# Nanobody substitutions against zebrafish Band 4.1-like protein 4

The target, Band 4.1-like protein 4 (epb41l4a) from Danio rerio: FYCEVLLLDESKLILTTQQQGIKKSTRGSVVLDYVFSHVNLAETEYFGVRYCDRSHQTFWLDPSKTLAEHKDLIATGPPYTLYFGVKFYAEDPGKLKEEITRYQFFLQVKQDVLQGRLPCAFNISAQLAALAIQSELGDYDPYKHTAGYVSEYRFVPDQKEDLEDSIEQIHKTLLGQVPAEAENNYLAIAKTLEMYGVDLHPVFGEKQAEYFLGLTPVGVVVYKNKTQVGKYFWPRITKVYFKETQFELRVLGRDCNETSFFFDAASKTACKNLWKCCVEHHTFFRMPE

The starting nanobody, numbered sequentially along its chain: ELQLVESGGGLVQAGGSLTVSCAASGFTFSDYAMGWSRQAPGKERELVAMITSQLVTVYADTVEGRFTISRDNAKNTLYLQMNSLKPEDTAMYYCVAGEQGTYSIQPEMYDYWGQGTQVTVSG

The two are predicted to dock like this:
């Protein structure tokens, strides 16, 4: 057994049978514990390890199953590639107890912005990027940060010179912010963005109309053509069900009437994965702490 | 034929602990969502705990932190560990099962029910 776990700081953790005793009969929790120990996390409930199958669909490693029971993972290797990341996005990452936990959230959300999963407007992009530079480089220093220095870093998918100029101007105003402060300020802004913590799953409605279901910290959001067309809070969801490719969500209205919404996934595997992710989100977020 | 047989019920003092179990047969146990429902005299049925076919667990607020549901798929057995028992936990406890994709705390979503085992908490 040979796998690379890609961490949020872009480093790799190599796990093998020879060095860690990891076999296909090893449970996912053992792999997770190696990763959590490596990054020094105590608040592990927010995090997981994911993988992609040959069809480019993503799955979370199940801590209670053996690696062999992850059939779609085993089919991809050896070698195997795993991705450490935030599984459940805290609604307020500023209330996370340990700085190392907030740091990992910062790295994840920075990646989400860079990869286009967390869209943000020009002014917000500039603020976030300036806070990221403040964390990475420290205070603006005209002897170190010569003209165009921002262009050496990537913060957003389509980073143009006008944005880079704005980033530089904001960075100059952040003098005295230590890295942890800048990272917390980054998260305080990012948590307010619409797509913060949204796990998107493609589904089909009637007449094969294409929708996305977003699993979010507050509930399930339905998107059509990038527009929110429904929002169902976790406490109001009374049933999550699948059979074959059909996914059912039952929601309790304020009038105590229940309504069921039906969607189709592209495959049985995609449907089961959507169901499992939805159940895990419901369990985690229905009982706020 | 699908059969659910509960055991381990009995009389226990308040603050005590008890484990009930459910032996399942006649189906592929690992494919089913499993749970424990209870009914006290004159009360409605209440699902106190469930565990999905994918090992996700859910508890009713009334038992959260005190009860632990688990399953042993190799032995086709469902367990409920009950700690810090209270007189209001006195009820008939039923093993319940639902199809693979079942996730609900509502007892009416579970199609298969055992005969029940009585748990009585005195004190």
């Amino acid at each position: 057994f040979y796998c690379e776990v890609l961490l949020l700081d872009e480093s790799k953790l190599i796990l093998t049978t020879q060095q860690q005793g990891i076999k296909k009969s090893t449970r996912g929790s053992v792999v997770l514990d190696y990763v959590f120990s490596h990054v020094n996390l105590a608040e592990t409930e927010y995090f997981g390890v994911r993988y992609c199958d040959r069809s480019h669909q993503t799955f979370w490693l199940d801590p209670s199953k053996t690696l062999a029971e992850h059939k779609d993972l085993i089919a991809t290797g050896p070698p195997y590639t795993l991705y450490f990341g935030v599984k459940f996005y805290a609604e307020d990452p500023g209330k996370l107890k340990e700085e190392i936990t907030r740091y990992q959230f910062f790295l994840q959300v920075k990646q989400d912005v860079l990869q286009g999963r967390l869209p943000c407007a020009f002014n917000i992009s500039a603020q976030l990027a300036a806070l990221a530079i403040q964390s990475e480089l420290g205070d603006y220093d005209p002897y170190k940060h010569t003209a165009g220095y921002v262009s050496e870093y990537r913060f957003v998918p389509d980073q143009k010179e006008d944005l880079e100029d704005s980033i530089e101007q904001i960075h100059k105003t952040l003098l005295g912010q230590v890295p942890a402060e800048a990272e917390n300020n980054y998260l305080a802004i990012a948590k307010t963005l619409e797509m913060y913590g949204v796990d998107l799953h493609p589904v089909f409605g009637e007449k094969q109309a294409e929708y996305f279901l977003g699993l979010t910290p507050v509930g399930v959001v339905v998107y059509k053509n990038k527009t929110q067309v429904g929002k169902y809070f976790w406490p109001r969801i009374t049933k999550v069900y699948f059979k074959e490719t059909q996914f059912e969500l039952r929601v309790l209205g304020r009038d105590c009437n229940e309504t069921s919404f039906f969607f189709d996934a592209a495959s049985k595997t995609a449907c089961k994965n959507l169901w499992k992710c939805c159940v895990e989100h419901h369990t985690f977020f229905r009982m706020p702490e | 034929e699908l059969q659910l047989v509960e055991s381990g019920g009995g009389l226990v003092q308040a603050g005590g602990s008890l484990t009930v179990s459910c032996a399942a047969s006649g189906f592929t146990f690992s494919d089913y969502a499993m749970g424990w429902s209870r009914q006290a005299p004159g009360k409605e049925r209440e699902l106190v705990a469930m565990i999905t076919s994918q090992l996700v667990t859910v508890y009713a607020d009334t038992v959260e932190g005190r009860f632990t549901i688990s399953r042993d798929n190799a032995k086709n057995t469902l367990y409920l560990q009950m700690n810090s028992l209270k007189p209001e936990d006195t009820a008939m406890y039923y093993c319940v099962a639902g199809e693979q994709g079942t996730y609900s705390i509502q007892p009416e979503m579970y199609d298969y029910w055992g005969q029940g085992t009585q748990v009585t908490v005195s004190g």

All structures and outcomes here are computed predictions, not laboratory measurements.

## Round 1: G101F

Q: Is G101F, in the binder's CDR3, expected to gain or lose affinity?

A: It is predicted to lose a great deal. The backbone of G101 hydrogen-bonds to target W275, whereas the phenylalanine variant has no reliable bound arrangement. The loop probably lies too close to the target to admit a ring. The starting nanobody remains the working design.

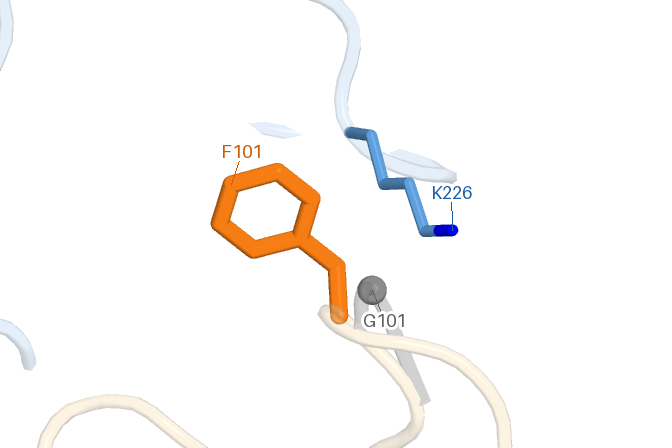
G101F with target K226, the old binder laid onto the new pose; close-ups show old side chains in gray, new ones in orange and target residues in blue. These views use one predicted model apiece and draw its polar contacts as dashes; the text counts only contacts that most of the models share.

## Round 2: Q100I

Q: Where does Q100I, also in CDR3, stand relative to the working design?

A: Far behind in predicted binding, so it is dropped. Q100 rests against target F242, but with isoleucine the binder cannot be placed with confidence. Although hydrophobic groups often suit an aromatic neighbor, branching beside the backbone may fit poorly here.

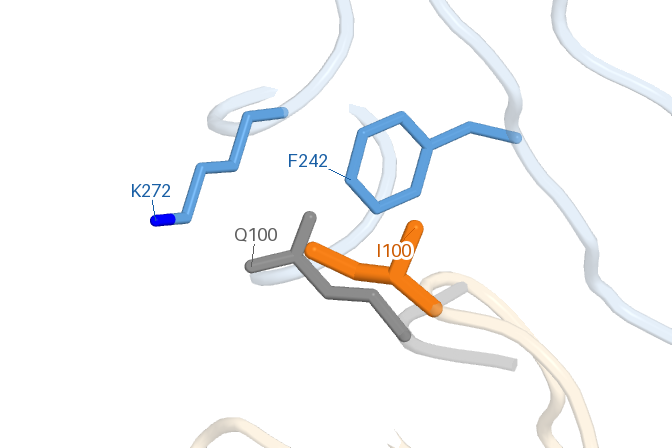
Q100I with target F242 and K272.

## Round 3: Q100D

Q: True or false: Q100D would outperform the working design?

A: False, it is expected to bind far worse. Glutamine's packing against target F242 again gives way to an uncertain complex. Aspartate is one carbon shorter and may bring its charge too near the ring. Q100 stays.

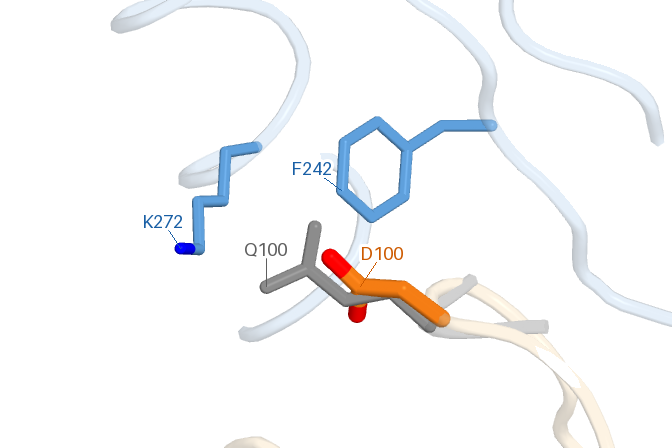
Q100D with target F242 and K272.

## Round 4: Q100E

Q: Is Q100E predicted to gain or lose affinity?

A: It is predicted to gain. Glutamate preserves the packing against target F242 and adds a salt bridge to target K272. Nearby, binder Y103 trades its hydrogen bond to target T283 for packing. Given aspartate's result, the charge seems useful only with glutamine's reach. Q100E enters the working design.

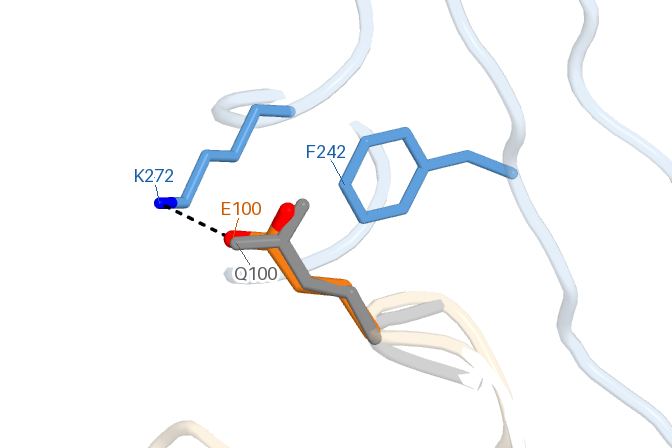
Q100E with target F242 and K272.

## Round 5: L55K

Q: Where does L55K, in CDR2, rank against the working design?

A: About level in predicted binding. L55 only grazes target S64; lysine packs against it and hydrogen-bonds to its backbone, but approaches the like charge of target R27.

Elsewhere, the binder gains packing on target E280 and a salt bridge to R286, while losing a salt bridge to K243 and hydrogen bonds to F242 and E258. These changes may cancel out. L55 stays.

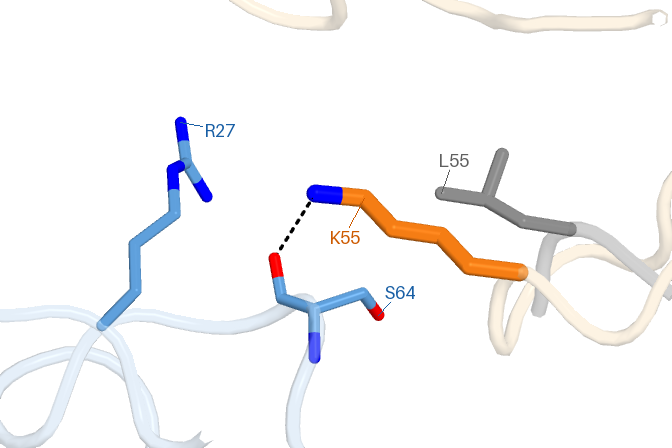
L55K with target R27 and S64.

## Round 6: M109E

Q: True or false: M109E, in CDR3, would beat the working design?

A: True, it is predicted to bind better. Methionine simply lies against target K239. Glutamate keeps that contact and forms salt bridges with target K239 and R250, suggesting that this basic patch rewards an acidic partner. M109E is carried forward.

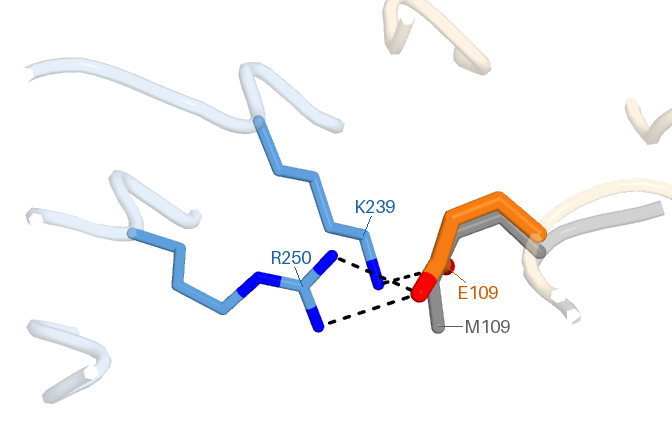
M109E with target K239 and R250.

## Round 7: V56S

Q: Should we expect V56S, in CDR2, to gain or lose affinity?

A: A gain is predicted. Valine packs against V279 and T283 on a target helix, while serine only brushes those residues and E280. The contacts do not explain the improvement. V56S joins the working design.

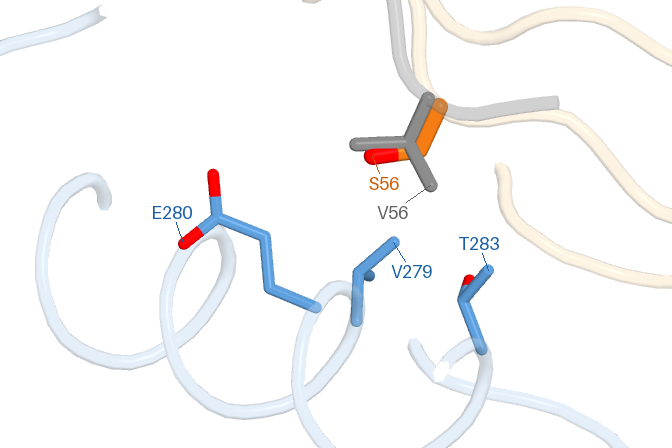
V56S with target V279, E280 and T283.

## Round 8: E99A+S104N

Q: Where does the CDR3 pair E99A+S104N stand against the working design?

A: Far behind in modelled binding, and neither substitution is kept. E99 hydrogen-bonds to target Y241 and forms a salt bridge with K243; alanine scarcely reaches Y241. S104 hydrogen-bonds to the backbone of target T238 and packs against K239; asparagine merely skims these and R250.

Binder G101 also loses its hydrogen bond to target F242, and binder Q106 those to R250 and E258, though binder L55 gains packing on target S64. The thinner polar network plausibly explains the drop, but neither substitution can be singled out.

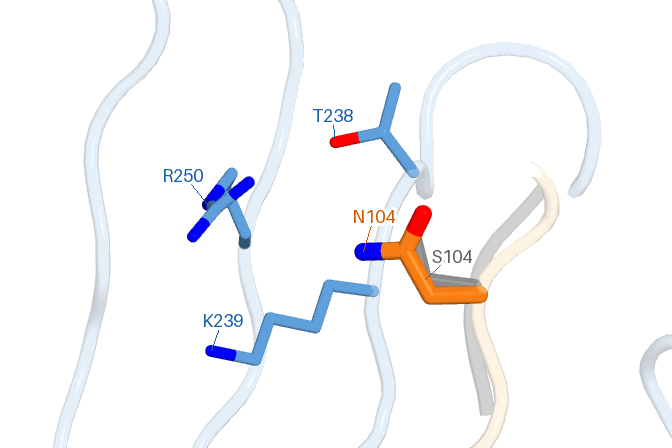
S104N with target T238, K239 and R250.

## Round 9: Y59T+Y103N

Q: True or false: Y59T+Y103N would improve on the working design?

A: False, predicted binding is far worse. In CDR2, Y59 hardly meets target R286. In CDR3, Y103 pairs backbones with target V240, packs against V240, V279 and H282, and hydrogen-bonds to H282. With both replaced, no dependable complex emerges. Y103 has more to lose, but this pair cannot separate the effects. Both tyrosines stay.

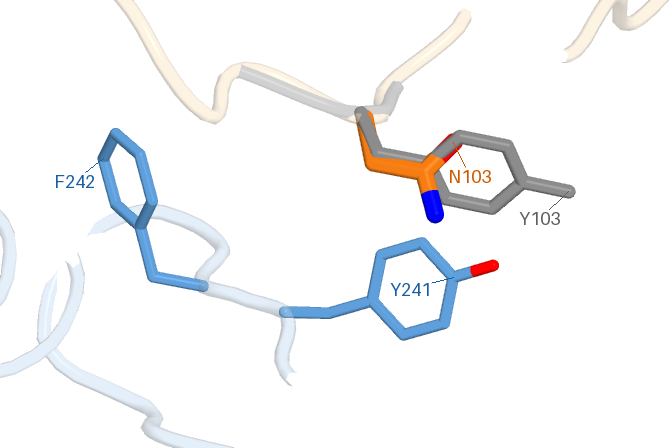
Y103N with target Y241 and F242, the old binder laid onto the new pose.

## Round 10: G101F+E109N

Q: Is G101F+E109N, in CDR3, expected to gain or lose affinity?

A: It is predicted to lose heavily, so the pair is set aside. Beforehand, the G101 backbone hydrogen-bonds to target F242 and W275, and E109 bridges target K239 and R250. Afterward, the binder's placement is uncertain. Round 1 suggests G101F could be enough to cause this, leaving the cost of E109N unknown.

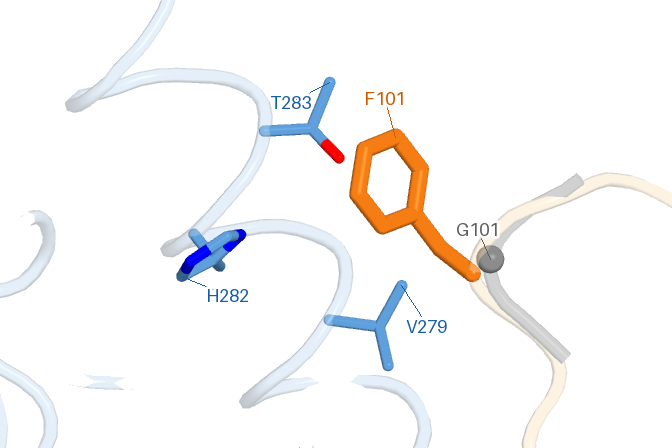
G101F with target V279, H282 and T283, the old binder laid onto the new pose.

## Round 11: V58L+S104T

Q: How does V58L+S104T compare with the working design?

A: It comes out ahead in predicted binding. In CDR2, V58 only grazes target R286, whereas the longer leucine packs against it. In CDR3, threonine retains a hydroxyl and, like serine, hydrogen-bonds to the backbone of target T238 and rests on K239. The added packing may help, but either substitution could be responsible. Both are carried forward.

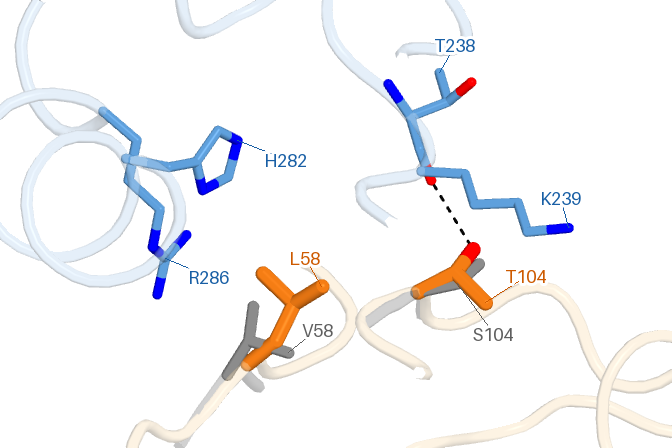
V58L+S104T with target T238, K239, H282 and R286.

## Round 12: T52F

Q: True or false: T52F, in CDR2, would outperform the working design?

A: False, it is expected to bind far more weakly. T52 sits against target W275, while phenylalanine contacts V279 instead. Binder Q54 loses its hydrogen bond to target K65 and its packing on W275 and K276. New packing elsewhere, on target P63, W275 and M287, apparently cannot compensate. The bulky ring probably displaces CDR2, and T52 stays.

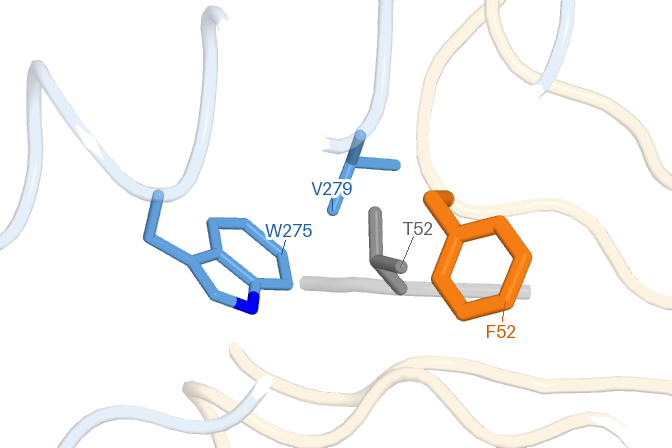
T52F with target W275 and V279.

## Round 13: Y103I

Q: Is affinity predicted to rise or fall with Y103I, in CDR3?

A: It is expected to fall sharply. In the working design, tyrosine nestles against target V240, V279 and H282 and hydrogen-bonds to H282 and T283. Isoleucine yields no trustworthy complex. As with asparagine in round 9, the missing ring and hydroxyl are a plausible cause. Y103 is retained.

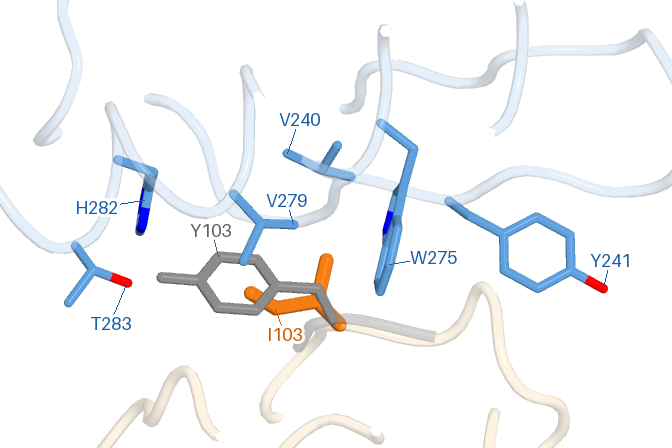
Y103I with target V240, Y241, W275, V279, H282 and T283.

## Round 14: L55S

Q: Where does L55S, in CDR2, stand relative to the working design?

A: Roughly level in predicted binding. Leucine's light touch on target S64 disappears, and serine makes no consistent contact. Together with L55K, this suggests the position contributes little. The working design keeps L55.

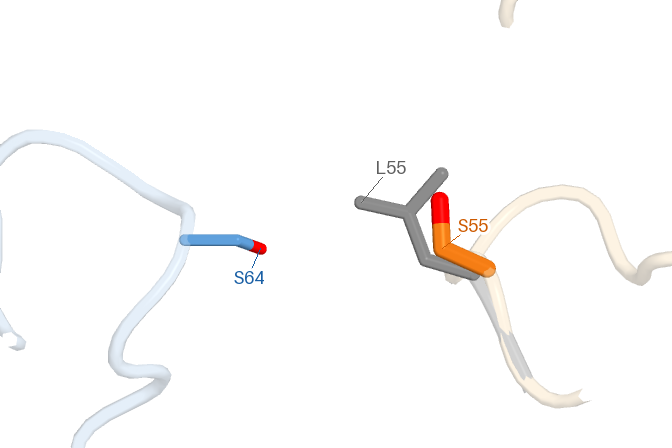
L55S with target S64.

## The design with V56S+V58L+Q100E+S104T+M109E

The best design overall comes from round 11 and is predicted to bind far better than the start, with a confidently modelled interface.

Its sequence: ELQLVESGGGLVQAGGSLTVSCAASGFTFSDYAMGWSRQAPGKERELVAMITSQLSTLYADTVEGRFTISRDNAKNTLYLQMNSLKPEDTAMYYCVAGEEGTYTIQPEEYDYWGQGTQVTVSG

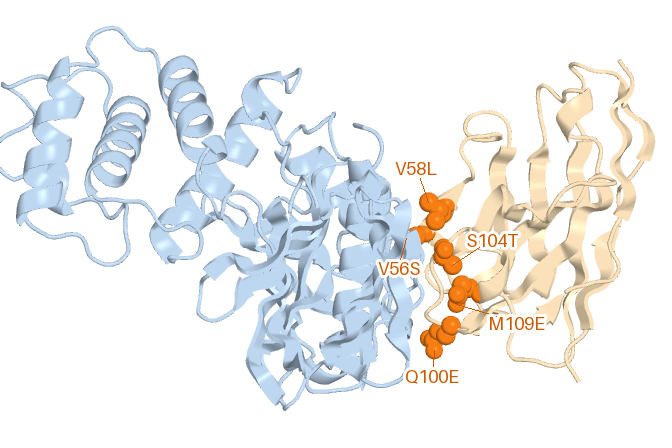
The whole final complex, with the target in pale blue, the binder in pale orange and side chains that differ from the start as orange spheres.

## What this target wants from a binder

The predictions favor a CDR3 that pairs its backbone with the target strand at V240 and F242. On the binder, that goes with glycine at 101 and tyrosine at 103, which spans the strand and the neighboring helix.

They also favor glutamates facing the target's basic residues: binder E99 with K243, E100 with K272, and E109 with K239 and R250. A small hydroxyl side chain at binder position 104 and glutamine at 106 add hydrogen bonds.

In CDR2, the favored arrangement has compact T52 against target W275, polar Q54 reaching target K65, serine at 56, and L58 against target R286, which also forms a salt bridge with framework E64. Binder position 55 tolerates both lysine and serine.

The predictions disfavor bulky rings at binder positions 52 and 101, shorter or branched side chains at 100, removal of the tyrosine at 103, and the combination E99A+S104N.